Researcher: The target is a DUF5133 domain-containing protein from Actinomycetes, with this sequence: MLMPHPAVLRRLVDEYEALTRSGSTEEQPQAQAQARDLAYTLCVSTGTRDVRHALETARQWLEAASASDAAIRPPTDKDPHVYA

The starting design is a minibinder of 70 residues: HKNMLDLREHKEFIKELKGILQSRLEEVIAAKGKAKGKREERERRSMIRKLKFYISIASYLLEEAEKMLQ

In silico complex, binder last:
Amino acid sequence: MLMPHPAVLRRLVDEYEALTRSGSTEEQPQAQAQARDLAYTLCVSTGTRDVRHALETARQWLEAASASDAAIRPPTDKDPHVYA
Amino acid sequence: HKNMLDLREHKEFIKELKGILQSRLEEVIAAKGKAKGKREERERRSMIRKLKFYISIASYLLEEAEKMLQ
């Protein structure tokens, strides 16, 4: 019930995974700060206490949204400012 | 399930993390980088924009949580 729009959540998850998945954190101070900020935002967005649970929760929500996407696509580029 | 906060806990968590993000934003703003060069100044401004975006998400969620608790 309390959650951001799936499009916003998908962006956050994709950015976090891209930032942390490879050794692309070689610009350590900037990349570390960005990853921390994303982790905070993911936890807040999912109502979870740590980023591991936040990612699990976000994936569940995105899978549900993706399942309905075959019939009804959310307006991801039409409502980039929708947070609910 | 044990991994999700209830609404009251979630509201308090949003408040805590919003405060953390706001402090980080103030810190990044205060680090205006004449001593650091223009390249780092652009990176600092980019971080400011990202922090403002994340804070706006937290602010929205906090407002919604407060409504749900009334």

What is the site like?

Modeller: The target offers nonpolar side chains such as L2, M3, V8 and L12, and a helical stretch carrying D37, Y40, T41 and V44. Beyond that lie a loop containing G47 and R49, then H53. The binder meets these with two helices and its N-terminal loop. Every structure and outcome here is computed, with no binding measurements behind it.

Researcher: The first round is H10Y, in the binder's first helix. What happens?

Modeller: Predicted binding is about the same, so the starting design remains the incumbent. Tyrosine, like histidine, rests against target L2 and G47 and hydrogen bonds to the backbone of V44. Elsewhere, binder M47 reaches target Q34 while binder N3 loses target H53.

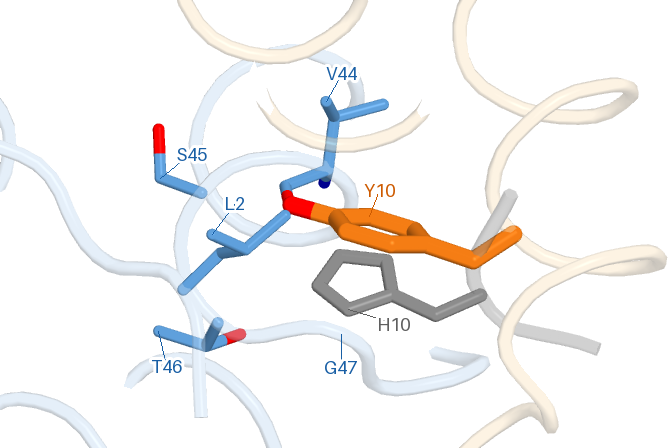
H10Y is shown near target L2, V44 and G47, with the old side chain gray, the new one orange and target residues blue. Throughout, dashed lines are the polar contacts of just the one model drawn; the text goes by what most predictions agree on, which may be fewer bonds.

Researcher: What about F13K, one turn along that helix?

Modeller: It is predicted to bind far better and becomes the incumbent. Phenylalanine lies against target C43, whereas lysine only grazes Y40 and V44. Binder E16 now meets target Y40, and binder M47 meets target Q34. Since lysine itself contributes little contact, the gain may come from removing a ring that hinders the helix from settling.

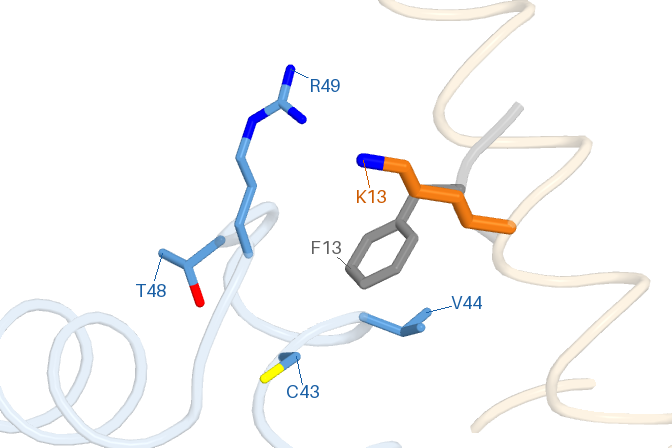
F13K is shown with target C43, V44, T48 and R49.

Researcher: And A65R, in the second helix?

Modeller: That replacement is predicted to bind worse and is dropped. Arginine makes fuller contact with target L2 than alanine does, but binder L61 loses target L2 and M3. The long side chain may disturb a more useful hydrophobic contact.

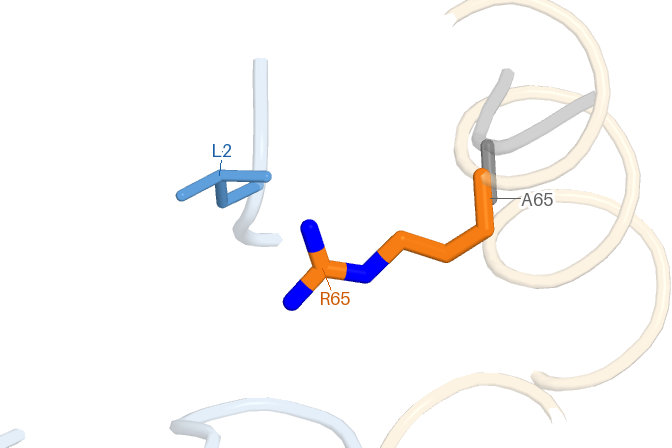
A65R is shown beside target L2.

Researcher: How does R24K in the first helix fare with E43L and Y60L in the second?

Modeller: The combination is predicted to bind far worse, so the incumbent stays. Beforehand, binder R24 forms a salt bridge with target D37, binder Y60 touches target A84, and binder E43 skims target Q30. The variant cannot be placed reliably on the target, so its contacts are unknown and no single replacement can be blamed.

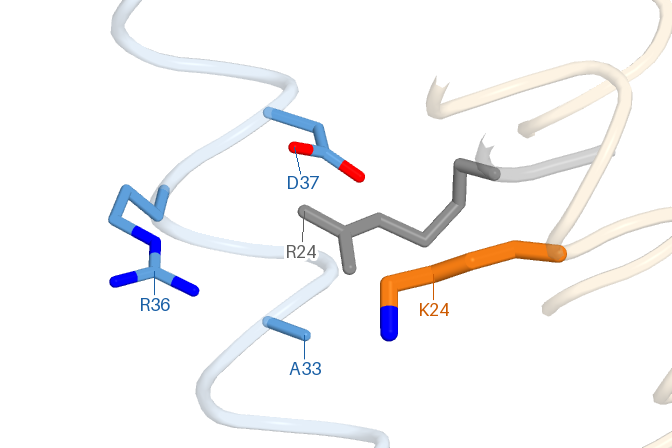
R24K is shown with target A33, R36 and D37.

Researcher: What comes of H10W, R24W and F53M together?

Modeller: This variant is also predicted to bind far worse and is set aside. It has no dependable bound arrangement. In the incumbent, these positions contact target V44 and G47, D37, and V8, respectively. Tryptophan cannot reproduce the salt bridge to D37. Both this round and the previous one remove binder R24, which suggests that it matters without isolating it.

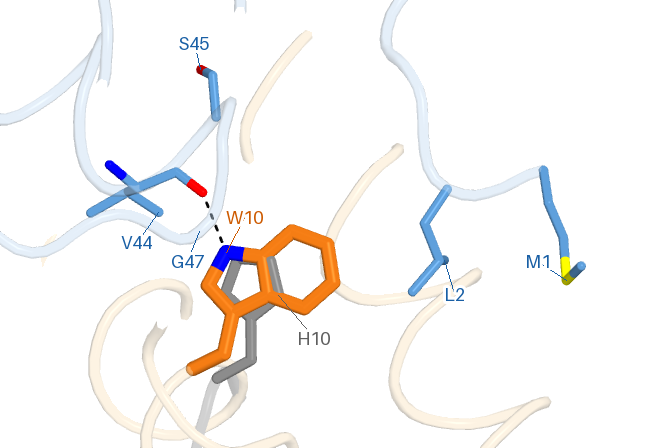
H10W is shown with target M1, L2, V44 and G47.

Researcher: Does E41D, in the second helix, change anything?

Modeller: Predicted binding is essentially unchanged, and glutamate stays. Neither side chain has a lasting contact with the target, and the charge is conserved.

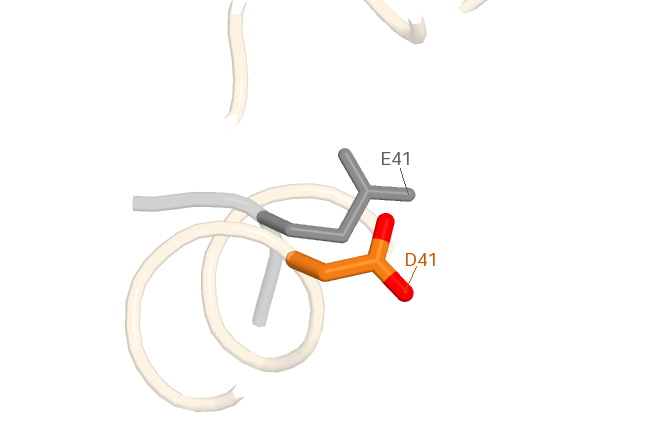
E41D is shown, with no target residue near enough to draw.

Researcher: What does F53M do alone?

Modeller: It is predicted to bind about as well as the incumbent and is not adopted. On the second helix, phenylalanine touches target V8, while methionine touches R11. One modest contact seems to substitute for another, making F53M an unlikely sole cause of the earlier loss.

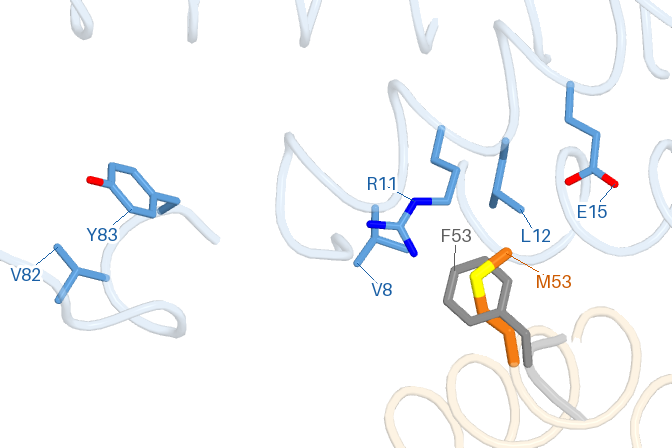
F53M is shown with target V8, R11, L12 and E15.

Researcher: Further along the second helix, how about L61T?

Modeller: Worse binding is predicted, so leucine stays. It nestles against target L2, M3 and S45, while threonine only brushes L2 and V44. A shorter, more polar side chain probably cannot fill this largely hydrophobic patch.

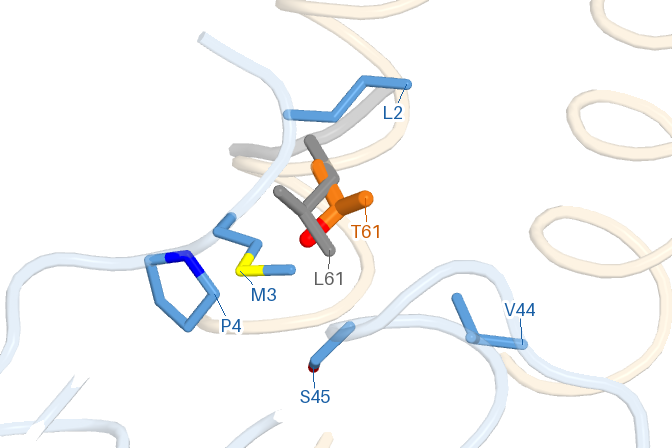
L61T is shown with target L2, M3, V44 and S45.

Researcher: Back on the first helix, what about L17Y?

Modeller: It is predicted to bind worse and is not kept. Leucine sits against target Y40, T41 and V44, and tyrosine trades T41 for C43. Binder E16 also loses its hydrogen bond and packing with target Y40, and binder M47 leaves target Q34. The larger ring may shift how the binder sits.

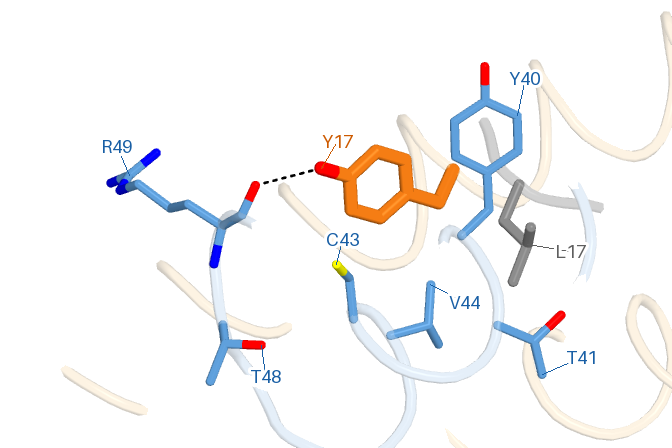
L17Y is shown with target Y40, T41, C43 and V44.

Researcher: And H10V?

Modeller: The prediction is level with the incumbent, which stays. Valine gives up histidine's hydrogen bond to the target V44 backbone and makes only glancing contact with L2, V44 and G47. Binder K13 meanwhile settles against target Y40. That hydrogen bond appears dispensable.

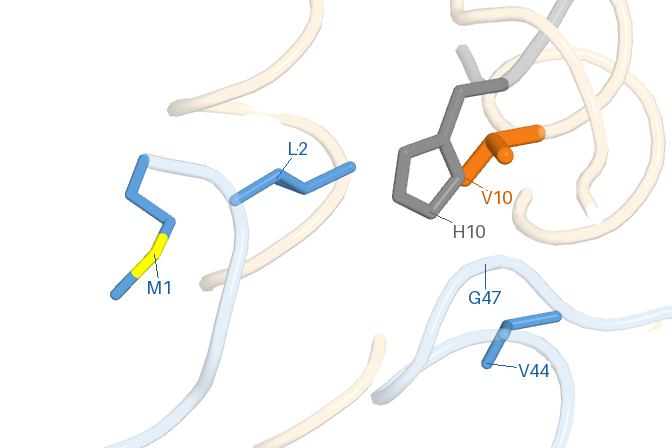
H10V is shown with target M1, L2, V44 and G47.

Researcher: What happens with K2P, in the binder's N-terminal loop?

Modeller: This design is predicted to bind better and takes over as the incumbent. Lysine has no persistent target contact, but with proline the backbone at this position hydrogen bonds to target R49. Proline restricts backbone motion, so it may hold the loop in a shape suited to that bond. An unfavorable approach between binder R24 and target R36, both positive, also disappears.

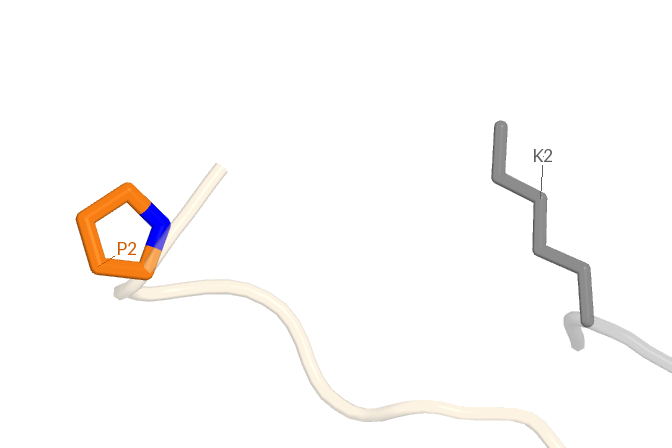
K2P is shown with the old binder laid onto the new pose and no target residue close enough to draw.

Researcher: With that proline in place, how does H10L do?

Modeller: It makes no appreciable difference to predicted binding, so histidine remains. Leucine lies against target L2, V44 and G47 without the hydrogen bond. Other contacts reshuffle, with target T41 passing from binder Y54 to I57, for example, and the changes apparently balance.

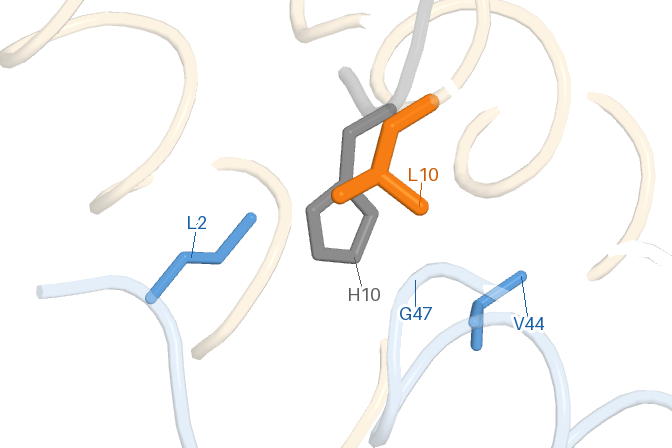
H10L is shown with target L2, V44 and G47.

Researcher: What about E9M, H10N and I14K, all in the first helix?

Modeller: Together they are predicted to bind far worse, and none is kept. E9M removes the salt bridge to target R49, and H10N loses that position's contacts. Lysine at 14 still touches target V44, as isoleucine does, but brings a charge to a nonpolar surface. The binder's loop also loses hydrogen bonds to target R49 and H53. Any of these could contribute.

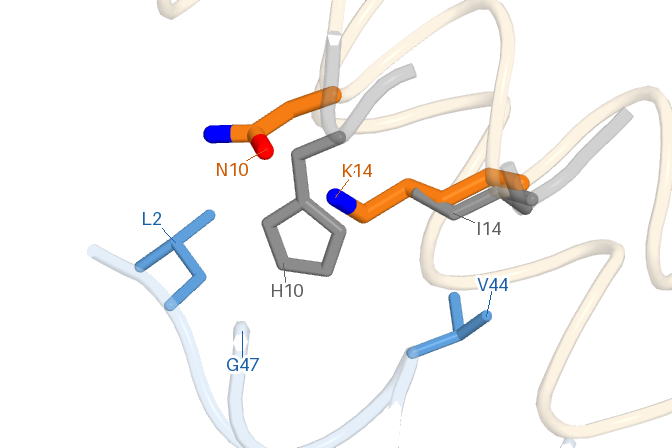
H10N and I14K are shown with target L2, V44 and G47.

Researcher: How does K13V compare?

Modeller: Valine is predicted to bind worse, so lysine stays. It contacts target V44 more fully than lysine does, and binder L61 and E64 gain contacts too, so the contacts do not explain the loss. With phenylalanine also behind lysine, this position may prefer a flexible, polar side chain.

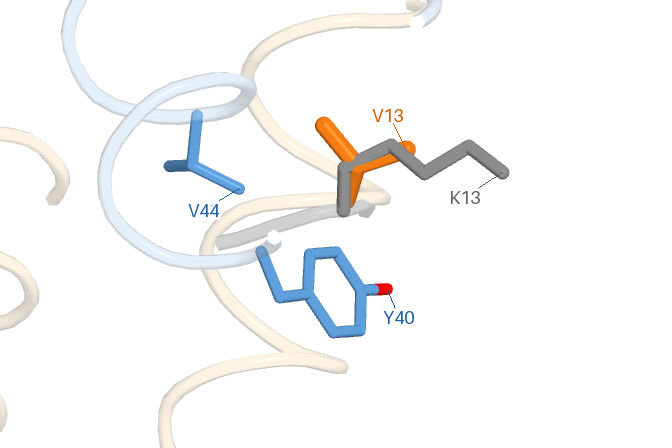
K13V is shown beside target Y40 and V44.

Researcher: And L17F?

Modeller: Far worse binding is predicted, and the incumbent holds. Phenylalanine reaches the same target residues as leucine: Y40, T41 and V44. However, binder E16 and I20 lose target Y40, and binder L21 loses target D37, despite some gains on the second helix. As with tyrosine, a ring here may prop the first helix away from the target.

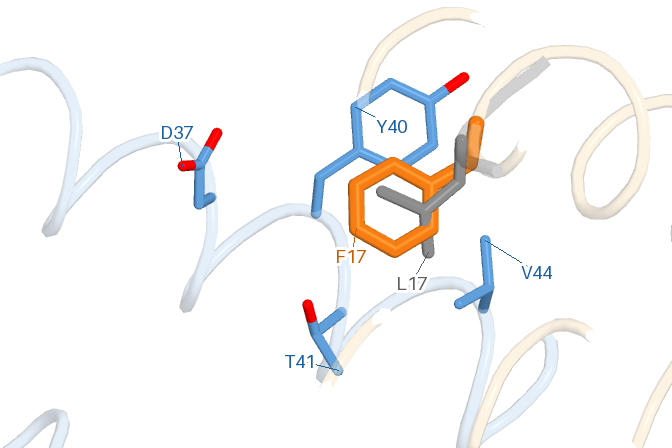
L17F is shown with target D37, Y40, T41 and V44.

Researcher: What does a round of H1S, H10T and L17V give?

Modeller: It gives a new incumbent, predicted to bind better. Position 1 makes no stable contact either way, and threonine at 10 only skims histidine's former partners. Valine at 17 keeps target Y40 and V44 but releases T41. Binder K13 gains target V44, and binder L51 and Y54 gain target D37, although binder E16 loses target Y40. A smaller residue at 17 may allow a closer fit, consistent with both aromatic results, but the credit belongs to the set.

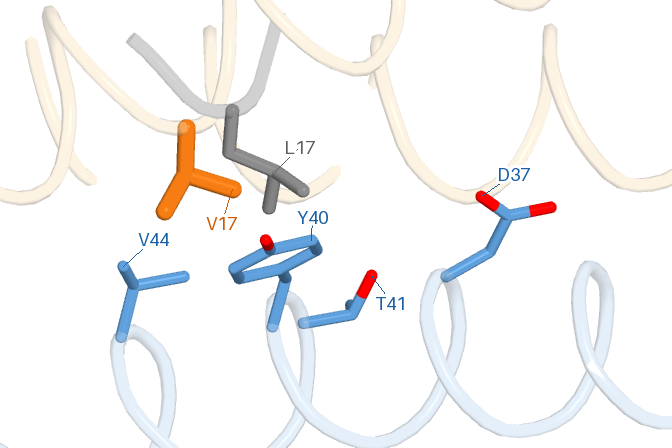
L17V is shown with target D37, Y40, T41 and V44.

Researcher: How about L21Y in the first helix, with K50R and E64F in the second?

Modeller: That variant is predicted to bind far worse and is discarded. Tyrosine keeps leucine's contact with target D37 and adds hydrogen bonds to its backbone and to T41. Arginine and phenylalanine firm up faint contacts with target Q34 and L2, respectively. Yet binder V17, I20 and R24 lose their packing against target V44, Y40 and D37. The added bulk may disrupt the existing fit, though no replacement is isolated.

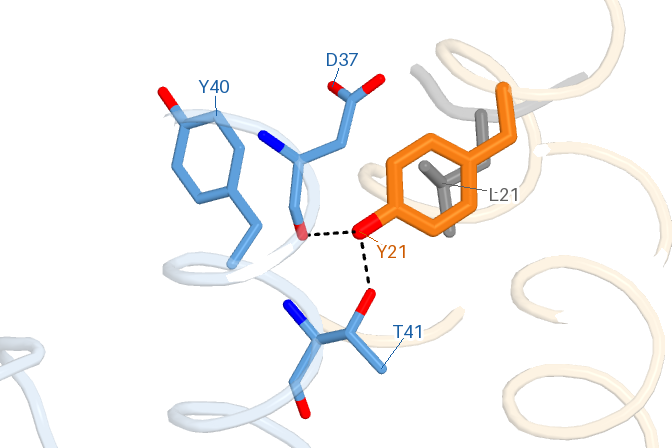
L21Y is shown with target D37, Y40 and T41.

Researcher: And N3S, in the N-terminal loop?

Modeller: Predicted binding holds steady, and asparagine is retained. Serine loses the hydrogen bond to target H53 but still touches it, and keeps the backbone pairing with target R49. That pairing may matter more than the side-chain bond.

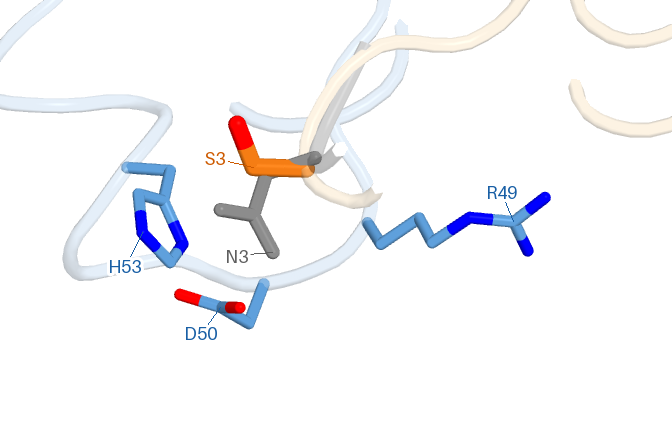
N3S is shown with target R49, D50 and H53.

Researcher: Which design is best overall?

Modeller: The incumbent carrying H1S, K2P, H10T, F13K and L17V, which is predicted to bind far better than the start, with a confidently modelled interface. Its sequence is: SPNMLDLRETKEKIKEVKGILQSRLEEVIAAKGKAKGKREERERRSMIRKLKFYISIASYLLEEAEKMLQ

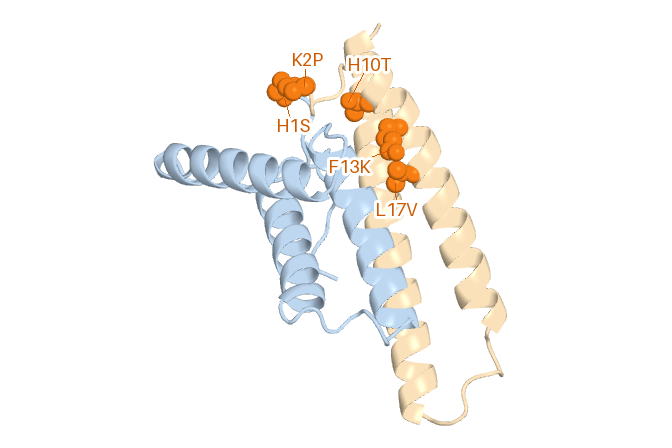
The final complex is shown with the target pale blue, the binder pale orange and side chains that differ from the start as orange spheres.

Researcher: So what does this target want from a binder?

Modeller: The predictions favor compact aliphatic side chains against target Y40 and V44, supplied by binder I14, V17 and I20, with lysine preferred at neighboring position 13. Leucine at binder position 61 suits the patch around target L2 and M3. Binder Y54 and I57 cover target L12 and T41 in the model, though no round varies them.

Around that core, the favored design has salt bridges from binder E9 to target R49 and from binder R24 to target D37, whose importance is suggested only by combined replacements. Its N-terminal loop, with proline at position 2, pairs backbone to backbone with target G47 and R49. Binder position 10 accepts several side chains, and positions 3, 41 and 53 tolerate the single replacements tried.

The predictions argue against aromatic rings at binder position 17, phenylalanine or valine at 13, threonine at 61 and arginine at 65. More broadly, they disfavor added bulk that gains a contact of its own while its neighbors lose theirs.